Researcher: The target is a putative endonuclease from Betaproteobacteria, possibly just one domain of it: MAHSDDTPWFLYMIECDNGSIYTGIAVDVASRFQAHMSGKGAKYTRAHKPRELLLAVRYPNRSIASKAEYEFKKLPAKQKRMWIAKGIELAEVQHI

The starting binder is a nanobody, numbered sequentially along its chain: QVQLAETGGGLVQPGGARTLSCAASESVSSLLSIGWYRQAPGKPRELVAEIKKDGGIKYGDSLKGRFTISRDNAANTVNLQMNNLAPEDTALYYCNALALVRGIRILYWGQGTQVTVSS

Co-folded model of the target and the binder:
């Protein structure tokens, strides 16, 4: 319990073989990506095989990472790719 | 895991100068990029300056050439020299780094240092 509020959580973005961007949050991105690669991650990534883990963004805790995930998922695919290429924190994408 | 620590913020008079420093827990020359963003109250976070691994430098559009970023490999810091400061430069300034960690591009943020420009 002592570390749950202080544990960093990461927003991660995976490019799938159909060109789409799958987004999630995790404490351990490498392990989560391997779960997706092996078909144990999510229904979407079982249907559309993961190709590459494009970027992860470190956040101070799960609550902040969850908010960032929610906002990022609302973006059109083109805007998702622009932000990934720039490496800009997700918070800047909401209603600039 | 990269840790970033900003120093150098504080209160400054209009027209004044200030240097911000960002200490990194890893060699700054090994990062894919490292630099500074700022966020004024009620505004989105914006790029101030970044330095890429190959030495390329990019500045934000609104700075009018008043800011200079430099990398100090001996001190393992990235410094932002700010000149001719004005009230619109008042913001929380964040160090930001992009690292390659076991094949994963990971973006890290510092906690920020406040710069306040007022008489």

Where do they meet?

Modeller: Mainly at a target strand running through L53 to R58. The binder's CDR3 lies alongside it, with R105 and L107 making backbone hydrogen bonds. Nearby are the target's strand residue F10 and helix residues A30, G87 and I88. All structures and binding effects here are computed, and only experiments could confirm them. Each design is compared with the baseline, the best one so far.

Researcher: What does R105L do in CDR3?

Modeller: It gives a large predicted loss, with no reliable placement on the target. R105 hydrogen-bonds to the backbone of target L54 and pairs its own backbone with A56. Leucine's side chain cannot donate a hydrogen bond, which may be the problem.

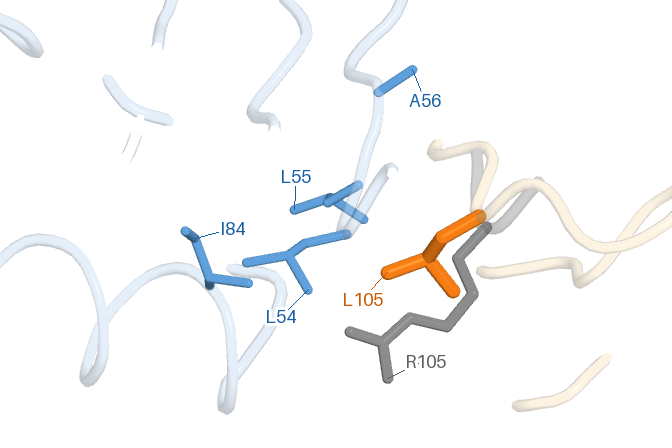
R105L overlaid on the baseline pose near L54 and A56, with the old side chain gray, the new one orange and target residues blue. In every panel, a dashed line is a polar contact in that particular model; a bond that most other predictions lack is treated as absent in the text.

Researcher: And Y108Q, further along CDR3?

Modeller: Predicted binding is about unchanged. Glutamine rests against target R58 as tyrosine does, so that contact seems not to need an aromatic ring.

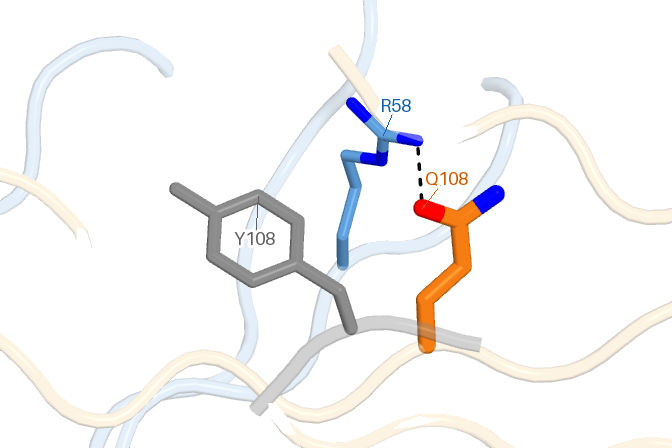
Y108Q beside target R58.

Researcher: What about I104W with R105Y?

Modeller: The pair is expected to hurt badly, and no convincing complex emerges. In the baseline, I104 sits against target A30 and L53. Tryptophan may be too bulky there, but the design also gives up R105, so the blame cannot be assigned.

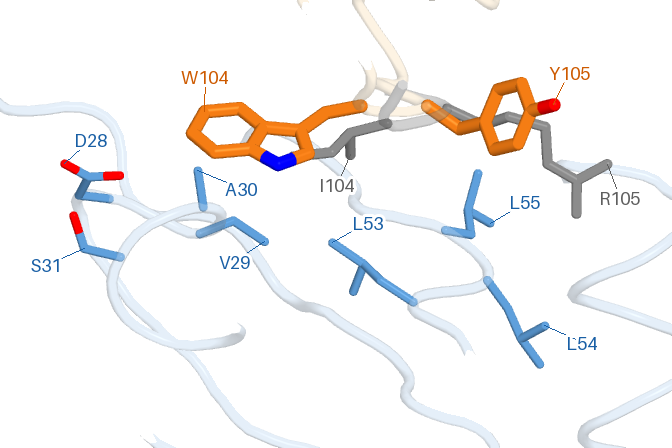
I104W and R105Y overlaid on the baseline pose near target A30, L53 and L54.

Researcher: Suppose those positions take I104E and R105F.

Modeller: That design is expected to be a much weaker binder, again without a dependable position. Glutamate brings charge to the nonpolar contact with A30 and L53, while phenylalanine has no donor for the L54 backbone. Either could be costly.

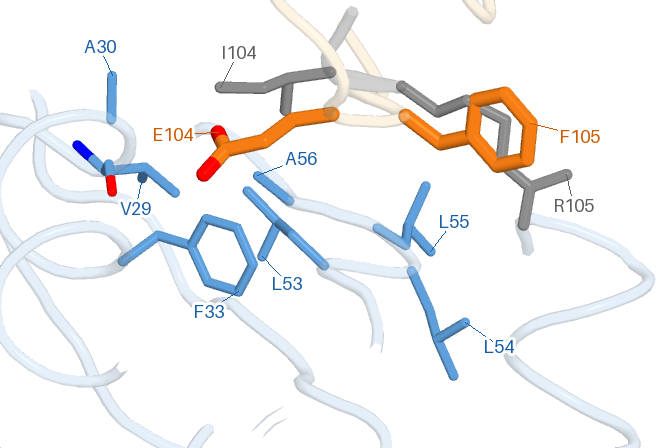
I104E and R105F overlaid on the baseline pose near target A30, L53 and L54.

Researcher: How does I104Q with L107I fare?

Modeller: The predicted loss is large, and the binding arrangement is unresolved. Binder L107 pairs with the backbone of target A56 and R58, and its side chain meets V57, G87 and I88. Isoleucine branches closer to the backbone and may fit poorly, or polar glutamine may weaken the contact at 104.

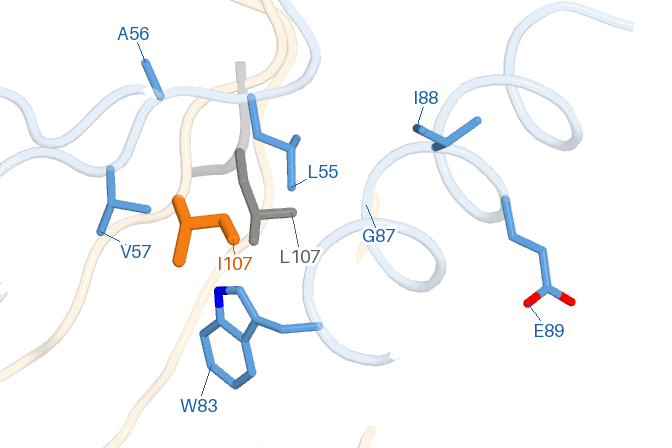
L107I near target V57, G87 and I88.

Researcher: What happens with L98I and R105G, both in CDR3?

Modeller: They are expected to hurt severely, leaving no credible docking. L98 only grazes target L55, whereas glycine removes the whole R105 side chain and loosens the backbone. I suspect R105G, though the two are not separated here.

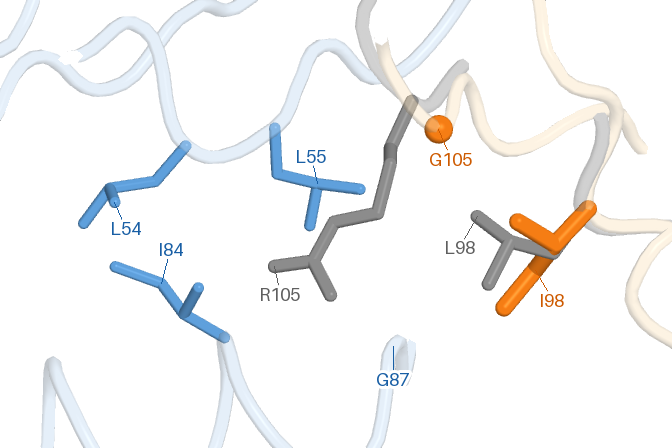
L98I and R105G overlaid on the baseline pose near target L54 and L55.

Researcher: And L107M by itself?

Modeller: This design is expected to be a stronger binder and becomes the baseline. Methionine keeps the backbone bonds to A56 and R58 and the contact with V57, but trades G87 and I88 for L55 and W83. Its flexible, unbranched chain plausibly fits this hydrophobic patch better. The nanobody also repositions, bringing its L32 against target Q94, and its K52 and L98 against target L90.

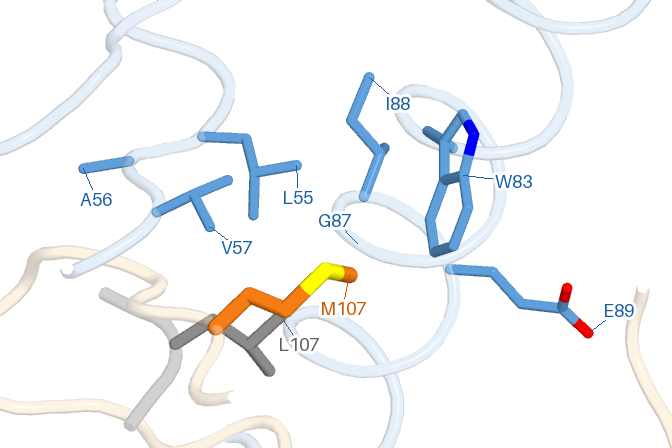
L107M among target L55, V57 and W83.

Researcher: With M107 in place, what do L98A and R105L do?

Modeller: A large predicted loss follows, with no trustworthy complex. In this baseline, R105 forms a salt bridge with target E52, hydrogen-bonds to the backbones of L54 and G87, and lies against A91. Leucine cannot supply those polar side-chain interactions, and alanine at 98 probably falls short of L90.

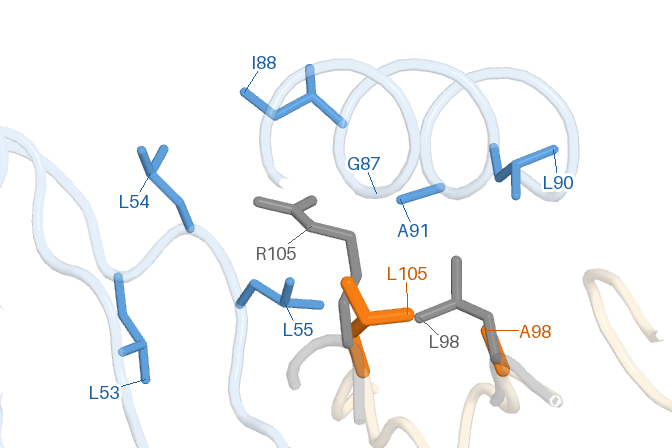
L98A and R105L overlaid on the baseline pose near target L54, G87 and L90.

Researcher: What about I106L in CDR3?

Modeller: It is expected to hurt greatly, and the binder finds no clear placement. I106 leans on target F10, and leucine is similarly hydrophobic, so that contact alone doesn't explain it. Isoleucine's branching at the beta carbon may help keep this stretch extended for strand pairing.

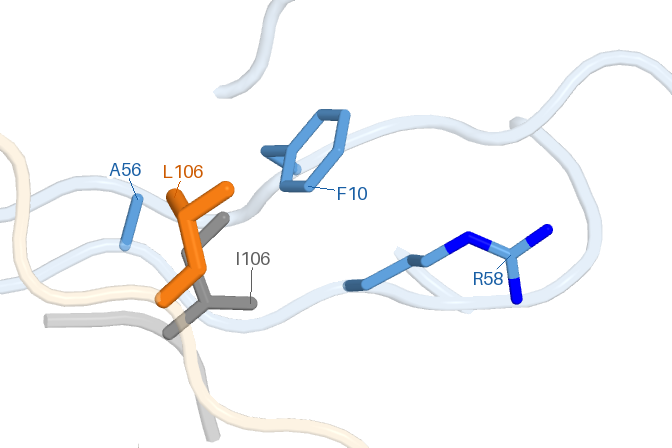
I106L near target F10, A56 and R58.

Researcher: How do K52R and G56S in CDR2 compare?

Modeller: Together they give a predicted gain, and both enter the baseline. R52 keeps lysine's contact with target L90 and adds a salt bridge to E89. Neither glycine nor serine at binder position 56 touches the target consistently. The salt bridge is the likelier cause, although serine could influence the loop.

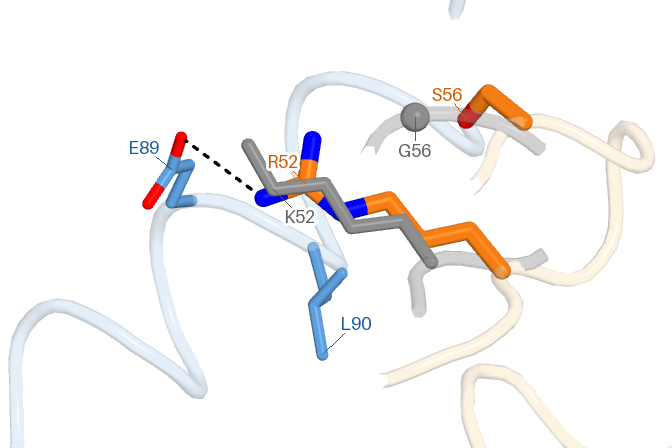
K52R and G56S with target E89 and L90.

Researcher: And Y108I?

Modeller: No real change in binding is expected, so Y108 stays. Isoleucine also lies against target R58. The binder's Q1 now touches R58 and the V2 backbone hydrogen-bonds to it, without evident benefit.

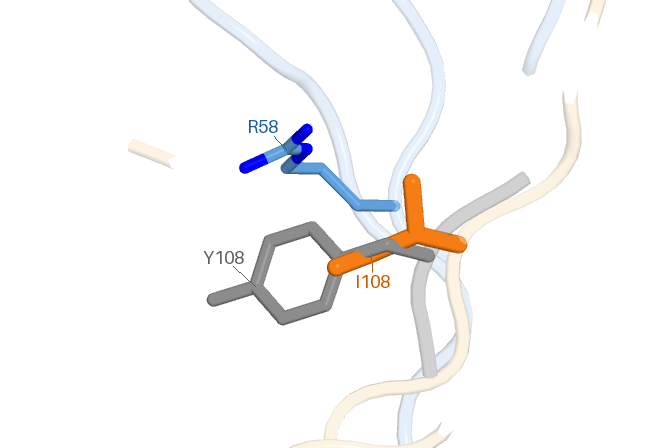
Y108I beside target R58.

Researcher: What does I106P do?

Modeller: It is expected to make a far weaker binder, whose position on the target is uncertain. Proline replaces the side chain that meets F10 and constrains the backbone between R105 and M107, which probably disrupts their pairing with the target strand.

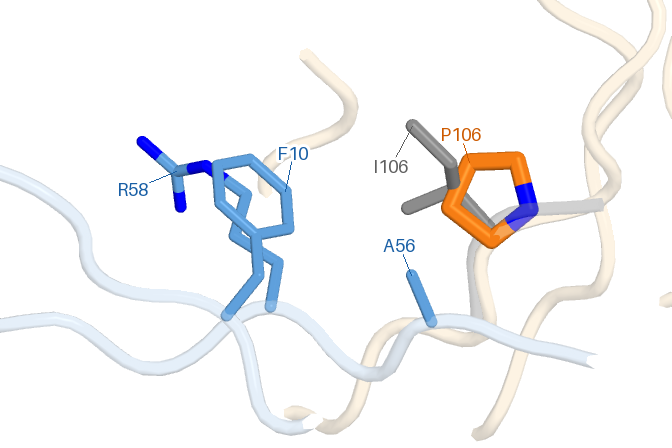
I106P overlaid on the baseline pose near target F10, A56 and R58.

Researcher: Take K53R in CDR2 with N96A and Y108D in CDR3.

Modeller: The predicted effect is roughly neutral, and the baseline stands. D108 adds a salt bridge with target R58, but R53 only brushes Q94, which lysine contacts fully, and A96 loses asparagine's faint touch on K86. Elsewhere, binder Q1, L47 and R52 pick up target R58, K86 and V93 respectively, while M107 leaves L55. These changes may offset one another.

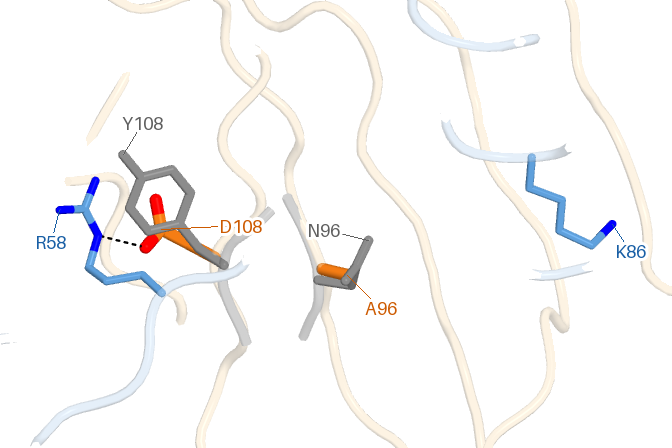
Y108D and N96A with target R58 and K86.

Researcher: What about M107W?

Modeller: That brings a large predicted loss. Tryptophan retains the backbone bonds and the contacts with L55 and V57, and also reaches target K86, G87 and L90. However, R105 loses its salt bridge with E52. The bulky ring may disturb the surrounding fit even as it touches more of the target.

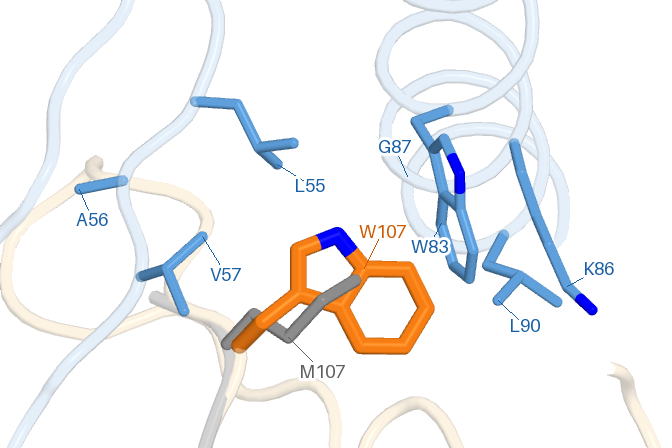
M107W among target L55, V57, K86, G87 and L90.

Researcher: And R52K with K53Q in CDR2?

Modeller: These substitutions are expected to hurt. Lysine at 52 gives up the E89 salt bridge and the L90 contact, keeping only a glancing touch on E89, and Q53 no longer holds target Q94. The binder shifts, separating L98 from L90 and R105 from A91. This fits a useful role for R52, though K53Q may share the blame.

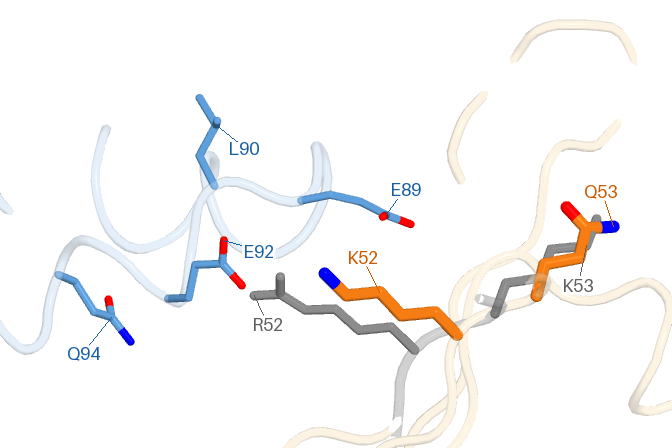
R52K and K53Q near target E89, L90 and Q94.

Researcher: What comes of E50M in CDR2 with N96R in CDR3?

Modeller: They are expected to help, and both are carried forward. Position 50 exchanges a salt bridge with target K86 for methionine's contact with E89. R96 hydrogen-bonds to the G87 backbone, where asparagine only skims K86. As the binder resettles, L98 moves from L90 to I88, M107 gains G87, R52 leaves L90 and R105 leaves A91. Arginine's reach and the removal of an acid near E89 could both contribute.

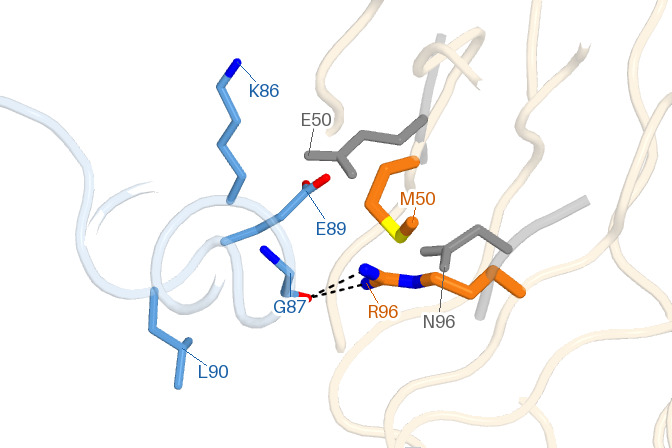
E50M and N96R near target K86, G87 and E89.

Researcher: How about K58S in CDR2 with M107F?

Modeller: The result is expected to be a much weaker binder. Phenylalanine keeps methionine's contacts and adds W83, and I106 gains A56, but M50 loses E89. Serine at binder position 58 skims L90, replacing a positive charge that sits loosely by target E89 and E92. Either the lost charge or the rigid ring could be responsible.

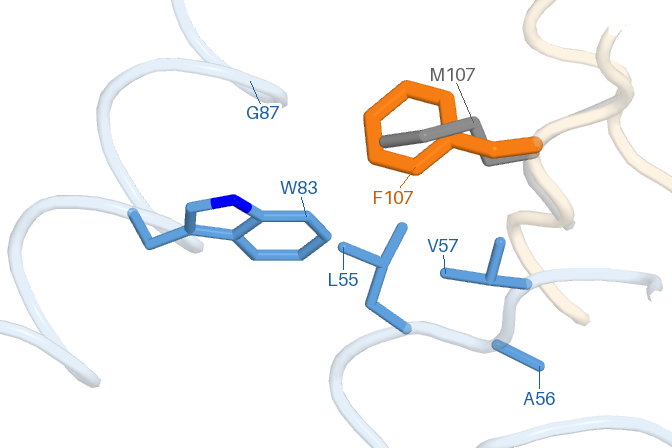
M107F among target L55, V57, W83 and G87.

Researcher: And S30R in CDR1 with I106T and Y108I?

Modeller: The combination is a predicted gain and becomes the baseline. T106 keeps F10 and adds A56, and threonine is beta-branched like isoleucine. I108 stays against R58, while position 30 has no lasting target contact before or after. Binder V2 gains a backbone hydrogen bond to R58, I104 reaches V29, and M107 meets W83. Y108I alone makes little difference in an earlier baseline, so T106 is a plausible contributor, but its effect is not isolated.

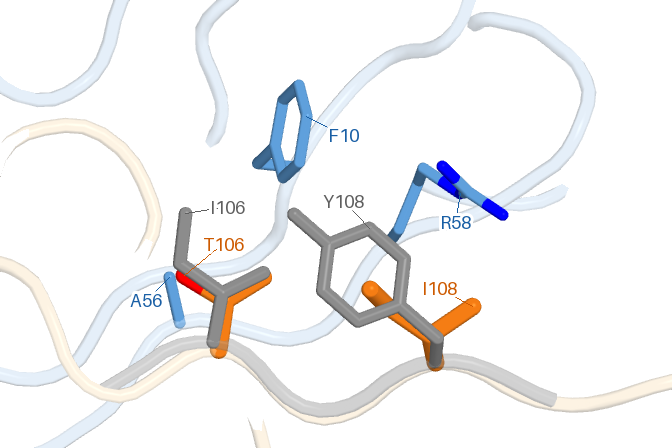
I106T and Y108I with target F10, A56 and R58.

Researcher: Which design is best overall?

Modeller: That one, which is expected to be a far stronger binder than the start and has a confidently predicted interface. It carries S30R, E50M, K52R, G56S, N96R, I106T, L107M and Y108I: QVQLAETGGGLVQPGGARTLSCAASESVSRLLSIGWYRQAPGKPRELVAMIRKDGSIKYGDSLKGRFTISRDNAANTVNLQMNNLAPEDTALYYCRALALVRGIRTMIWGQGTQVTVSS

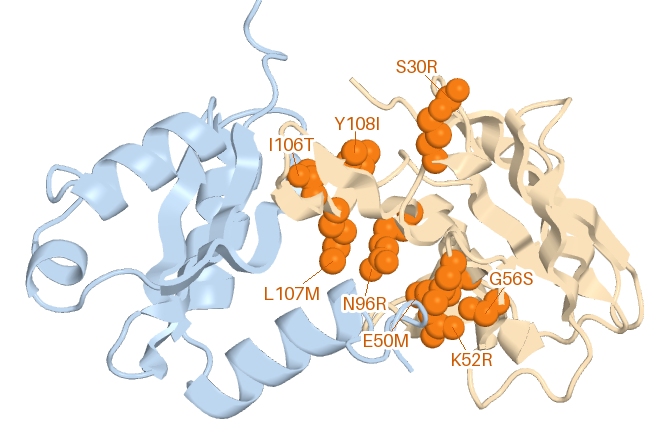
The final complex, with the target pale blue, the binder pale orange and side chains that differ from the start as orange spheres.

Researcher: What does this target want from a binder?

Modeller: The predictions favor an extended CDR3 whose backbone at 105 and 107 pairs with target A56 and R58. At 107 they favor flexible, hydrophobic methionine against L55, V57, W83 and G87. At 106, facing F10, beta-branched isoleucine or threonine works. Arginine is preferred at 105, although its partners vary and its side chain ends up against I88. I104 covers V29, A30 and L53, but is never substituted alone. Position 108, beside R58, accepts varied side chains.

Around that core, the favored design places binder R96 at the G87 backbone, L98 against I88 and M50 against E89. Positive side chains meet the target's acids: R102 pairs with D28, and K58 with E89, the residue that R52 engages in earlier baselines.

The predictions argue against replacing R105, against leucine or proline at 106, and against tryptophan and possibly phenylalanine at 107, where extra contacts come with weaker expected binding.